A tyrosine on a strand of acyl-CoA thioester hydrolase, our target, lies where a helix and a strand of a 63-residue minibinder both come to rest. Every structure and every verdict on binding here is computed, and none has been checked by experiment.

Here is the target: MTGSMTEEFGVQGEWTLAKRHTIRWAECDLYGHVNHAAYLIMFEDMRIEHWASLGQVLRADAPGPVVAKLEARYVRAIGFQEEVLLTLRCPSLRRTSYVHDYAVWKNGLVFECQALLVCVKDGVSTPIPDEARRLMVERDGARQA

And here is the starting binder: SKKIKPFTRESLYAAYQEVLDDLKEKVKENGGKPSEVSPRFYLYDKNGNLLSVLDIRVELVSY

Here is the predicted structure of the unmutated complex.
């Protein structure tokens, strides 16, 4: 993420992934305001991108993330065709779970969400794979709790 | 709390939208002041087997 993106969107804090996104009509209600559930949908791809960047695959026979908890805060409304910045970071992890922070920015904070992700294989929580854990700590700066 | 049966991507987001709609009404009734809710979603397959539990907390400051 560049310093000009930080200034352009009013971003606070440091983030691992950043993506420009123009609000699509399909993401809005009939009056052109963003459907608030759409923010969570916007982050589905980034969650998958983050998992893949940790050297992992999404397959039935491999460990994968399941969302166990969401804390979402809708700060300010935005609408159709507004350009925003989507940001993701991994601030902490435990043995079988890790945290994502998601945020949407336009002239400051629009939406933020913290998700607790549990690593699951065959319906059962399982340790975060060693390579993923190492990268979360070394690359993403995740605090080991 | 909501029971989602069958759990699909579509039914999950529809249930979440219902939570948001209820919260928007609560904000209107509360004079526009920030409001929050903390529902729990129980996610079932089509046969009634519990697949997962999702804890949610949502705060609406402005919309």
């Amino acid at each position: 993420m560049t310093g000009s993106m930080t200034e352009e969107f009013g971003v606070q804090g440091e983030w691992t992934l950043a993506k420009r996104h123009t609000i699509r009509w399909a993401e809005c209600d009939l009056y052109g305001h963003v459907n608030h559930a759409a923010y969570l949908i916007m982050f589905e791809d980034m969650r998958i991108e983050h998992w893949a960047s940790l050297g992992q695959v999404l397959r039935a026979d491999a460990p994968g993330p399941v969302v166990a908890k969401l804390e979402a805060r809708y700060v300010r409304a935005i609408g159709f065709q507004e350009e925003v910045l989507l940001t993701l970071r991994c601030p902490s992890l435990r043995r079988t779970s890790y945290v994502h922070d998601y945020a949407v920015w336009k002239n400051g904070l629009v939406f933020e969400c913290q998700a607790l992700l549990v690593c699951v294989k065959d319906g059962v929580s399982t340790p975060i794979p060693d390579e993923a854990r190492r990268l979360m700590v070394e690359r993403d700066g995740a605090r080991q709790a | 709390s909501k029971k989602i049966k069958p759990f699909t991507r579509e039914s999950l987001y529809a249930a979440y939208q219902e939570v948001l709609d209820d919260l928007k009404e609560k904000v209107k009734e509360n004079g526009g002041k920030p409001s929050e809710v903390s529902p729990r979603f129980y996610l079932y397959d089509k046969n009634g087997n519990l697949l997962s539990v999702l804890d949610i907390r949502v705060e609406l400051v402005s919309y």

That tyrosine is the target's Y74. The binder's second strand pairs with target residues A68 to Y74 through backbone hydrogen bonds. Its first helix brings Y16 and L20 against Y74, and R9 and Y13 against the target's E44. Each mutant is made from the working design, the best binder so far, and compared with it.

The R9M+Y16W mutant is predicted to lose much of its affinity, and has no reliable pose. Methionine cannot keep R9's salt bridge to target E44, and tryptophan lacks the hydroxyl of Y16, which hydrogen-bonds to target Y74. Either loss could matter.

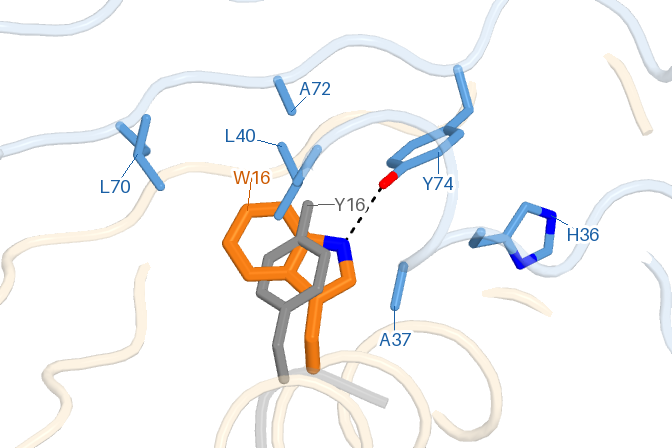
Y16W near target A37, L40 and Y74, with the old side chain gray, the new one orange and target residues blue. Throughout, dashed lines are the polar contacts of just the one model drawn; the description keeps to bonds found in a majority of the models.

For binding, L54V+L60F is expected to be far inferior to the working design. On the binder's strand, L54 rests against target V67, A68 and K69, and L60 against Y74. With no dependable pose, we can only suppose that valine reaches too little or phenylalanine takes too much room.

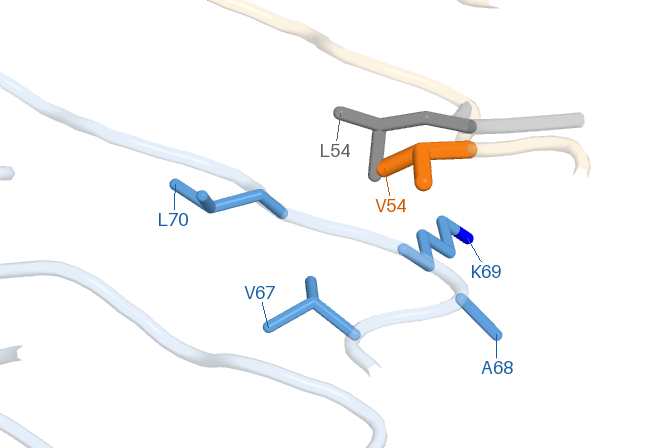
L54V beside target V67, A68 and K69.

When modelled, R9L+Y16I+L20M+I56V hurts binding badly, leaving the binder's placement uncertain. The last two swaps stay hydrophobic, while the first two remove the groups that bond to target E44 and Y74. Those are plausible causes, though neither is isolated.

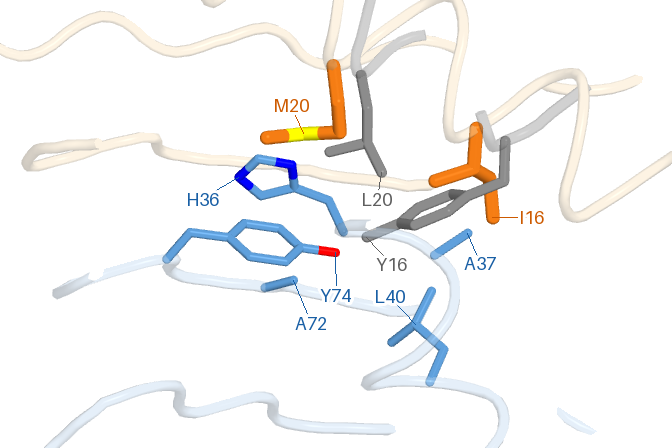
Y16I and L20M among target H36, A37, L40 and Y74.

The P6D+L20V+R57K+L60I mutant is predicted to keep about the same affinity. K57 preserves the backbone bonds to target L70 and A72, I60 still meets Y74, and binder position 6 stays unengaged. The shorter V20 keeps target H36 but loses A37 and Y74. Perhaps in compensation, binder Y13 reaches target L40, and binder Q17 bonds to the backbone of H36 and A37. We keep the starting design.

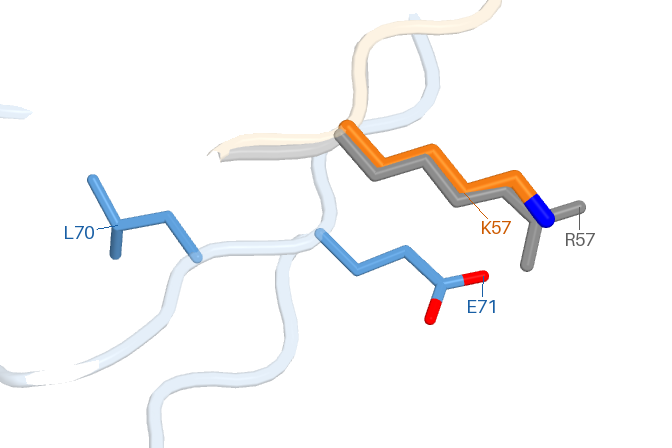
R57K beside target L70 and E71.

Y13K+R57A+V61E+Y63N makes a far inferior binder in the prediction, with no settled pose. All four original side chains lean on the target: Y13 on I41 and E44, R57 on E71, V61 on R73 and Y63 on H36. Smaller or charged replacements probably sacrifice too much of that packing.

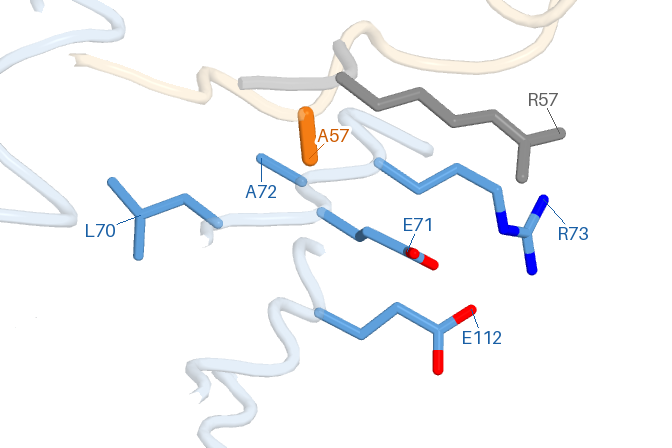
R57A along target L70 to R73.

Computed binding is neither helped nor hurt by R57K+Y63Q. Lysine, long and positive like arginine, keeps the strand pairing and lies against target E71. At the binder's tip, Q63 gives up target H36 and only grazes A77, suggesting that the terminal ring is dispensable. The working design stays.

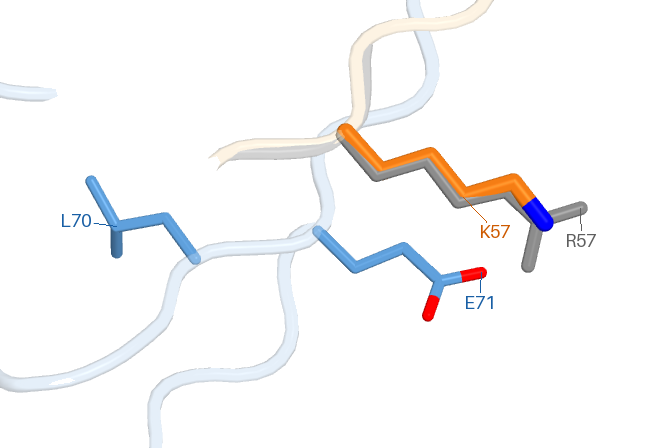
R57K with target L70 and E71.

The I4Y+Y13R+L20D+V61E mutant is expected to lose affinity heavily, and cannot be placed reliably. Binder I4 has no regular partner here, but the other mutations put charges on packing surfaces. Aspartate, which is costly to take out of water, seems ill suited to leucine's place against target H36, A37 and Y74.

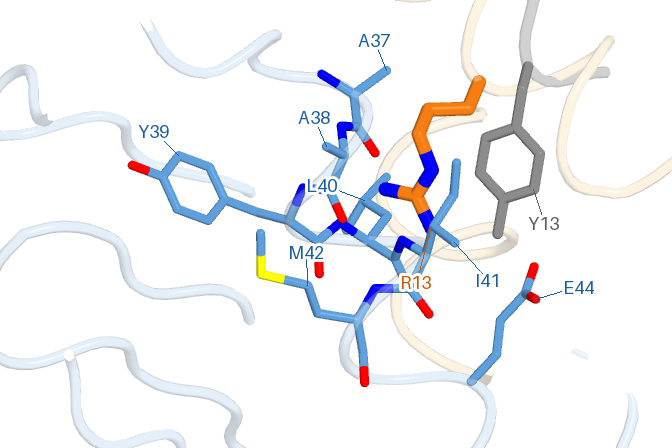
Y13R facing target A37, L40, I41 and E44.

As a binder, L54Y+Y63E is predicted to fall far below the working design. No trustworthy pose emerges. Since position 63 has already tolerated glutamine, we might suspect the bulky tyrosine against target V67 to K69, although the new negative charge could contribute.

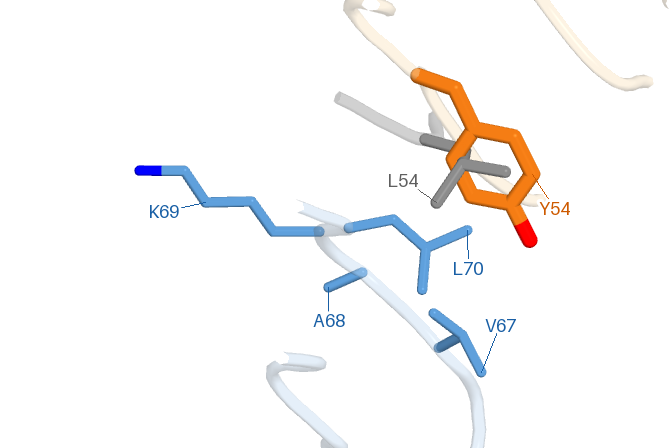
L54Y beside target V67 to L70.

In the calculation, V27Y+Y63Q helps binding. Helix position 27 has no lasting target contact before or after, and Q63 again trades target H36 for a brush with A77. Binder D55 and L60 even loosen their packing against target K69 and Y74, so the contacts do not explain the gain. Both mutations enter the working design.

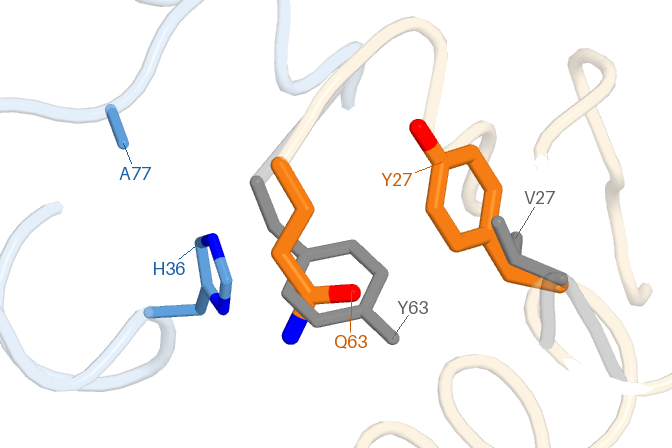
Y63Q and V27Y, shown with target H36 and A77.

The L60F+V61E mutant is predicted to shed much of that affinity, and its pose is unresolved. L60 now only skims target H36 and Y74, while V61 lies against R73 and bonds to Y74's backbone. Glutamate near arginine sounds attractive, but valine's compact shape may serve better, or the new ring may intrude.

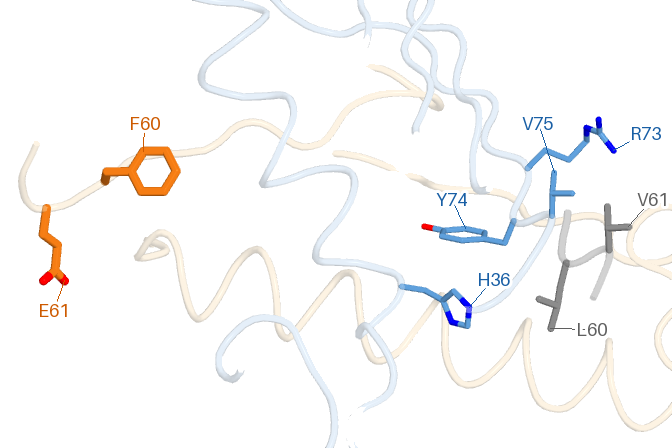
V61E and L60F near target H36, R73 and Y74.

T8S+E25R+L60F+V61E is likewise far inferior in modelled binding, again without a clear pose. Binder T8 and E25 have no consistent target partners, so the repeated pair beside target R73 and Y74 is the likelier cause.

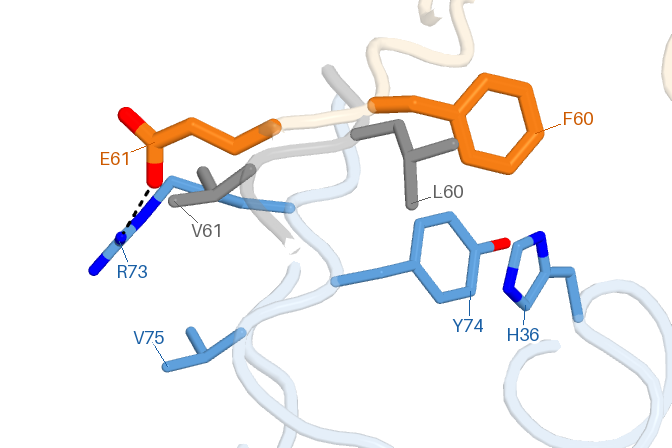
V61E and L60F alongside target R73, Y74 and V75.

Evaluated by computation, Y16F+L60I hurts binding severely and yields no firm pose. Phenylalanine keeps the ring that covers target A37 and L40, but cannot hydrogen-bond to Y74. Because L60I is tolerated in an earlier combination, the missing hydroxyl is our main suspect.

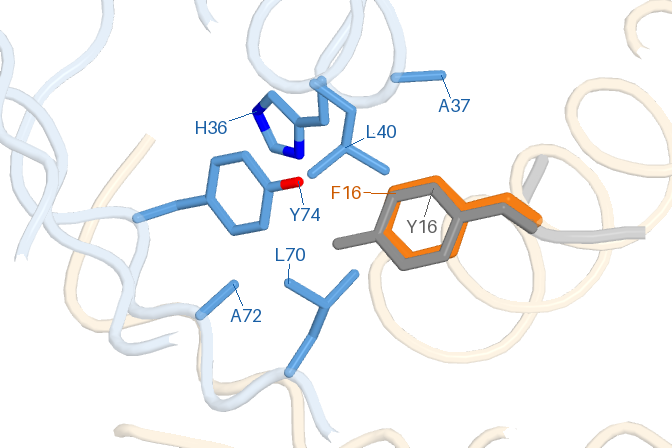
Y16F among target A37, L40, A72 and Y74.

The Y13L+I56W mutant is expected to lose a great deal of affinity. L13 still touches target I41 but loses both packing and a hydrogen bond with E44. On the strand, W56 presses against target L40 and L70, where isoleucine only grazes L70, yet binder Y16 loses A37 and its bond to Y74. The added bulk apparently cannot make up for a disturbed helix face.

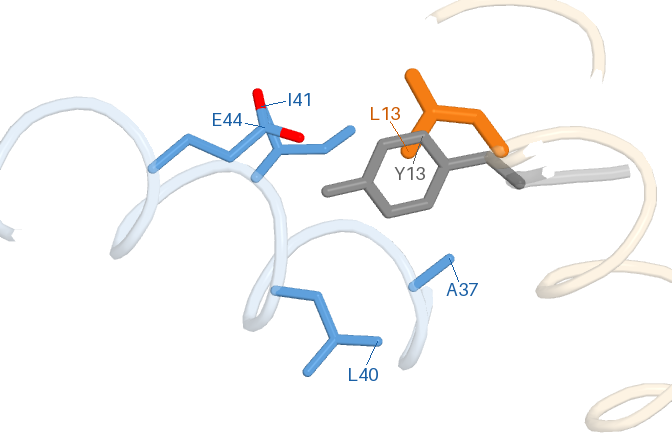
Y13L opposite target L40, I41 and E44.

In predicted binding, Y16F+L54S+I56L+E59K is far inferior to the working design, with no convincing pose. Y16's hydroxyl goes again, serine shrinks the hydrophobic cover over target V67, and lysine brings positive charge beside target R73. We cannot apportion the blame.

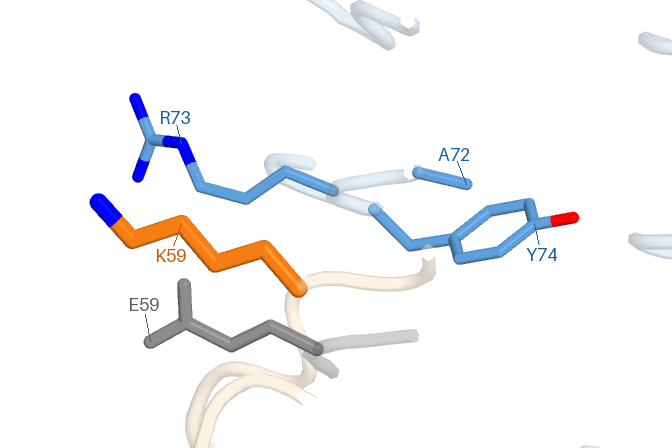
E59K beside target A72, R73 and Y74.

When modelled, Q17E+P39R helps binding. Helix residue 17 loses its hydrogen bond to target N35 and just brushes A37, while position 39, on the binder's first strand, remains without a stable contact. Elsewhere, binder I4 gains a backbone bond to target G123 and packing against S125, and binder P6 meets V66, although L54 leaves target K69. That newly engaged loop may explain the gain, but neither mutation has an obvious link to it. Both are carried forward.

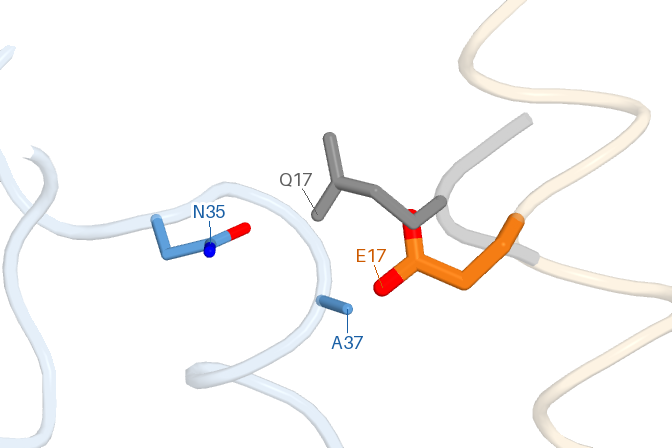
Q17E near target N35 and A37.

The Y13K+D55I mutant is predicted to lose affinity sharply. I55 preserves the backbone bonds to target A68 and L70 and the contact with K69. K13 keeps only target I41, losing L40 and E44 despite a charge that complements the glutamate. This points to the missing tyrosine.

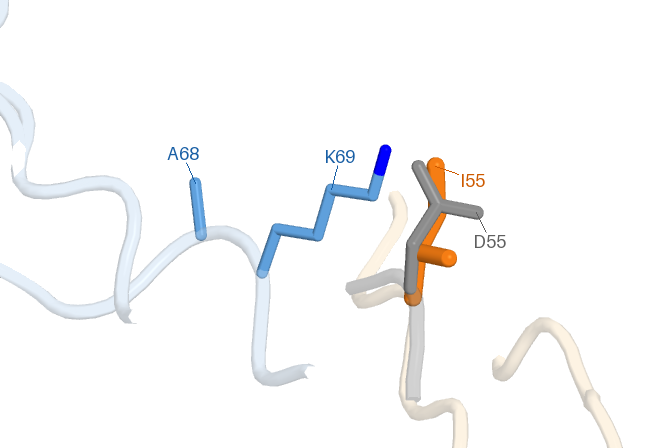
D55I beside target A68 and K69.

For binding, E18S+L23A+R57K+L60I is expected to be superior to the working design. Helix positions 18 and 23 make no persistent target contact either way, K57 preserves arginine's contacts, and I60 lightly touches target Y74. Binder Y13 gains target A37 and binder Y16 gains A72 and Y74, while Y16 loses L70 and binder L20 loses A37. The helix may be settling differently, though no single mutation can take the credit. All four are kept.

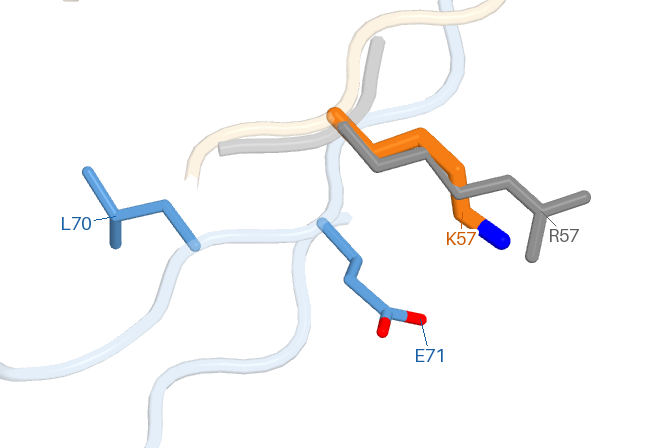
R57K next to target L70 and E71.

That gives us the best design overall, Q17E+E18S+L23A+V27Y+P39R+R57K+L60I+Y63Q, predicted to bind far better than the start: SKKIKPFTRESLYAAYESVLDDAKEKYKENGGKPSEVSRRFYLYDKNGNLLSVLDIKVEIVSQ

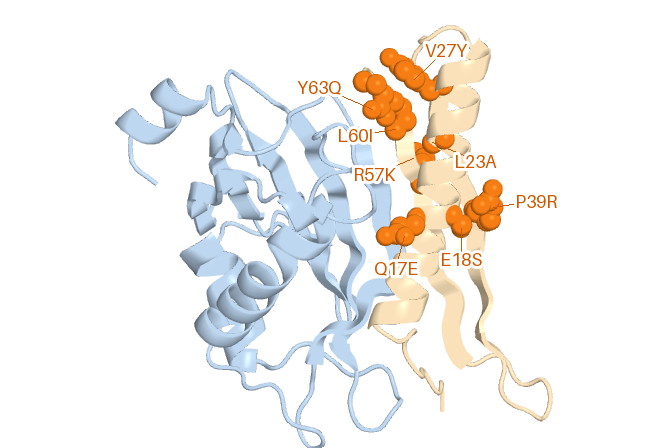
The final complex, with the target pale blue, the binder pale orange and the changed side chains as orange spheres.

So what does this target want? The predictions favor a binder whose backbone, at positions 55, 57, 59, 61 and 62, pairs with target A68 to Y74. Along it, they favor leucine at 54, arginine or lysine at 57, leucine or isoleucine at 60 and valine at 61. On the helix, they favor R9 and Y13 facing target E44, Y16 bonding to Y74, and a hydrophobic residue at 20, with the binder's I4 and P6 extending the interface.

They argue against replacing either of those binder tyrosines, and against phenylalanine at 60 or glutamate at 61, although all this evidence comes from combined mutations. The predicted gains come from keeping that core and varying the residues around it.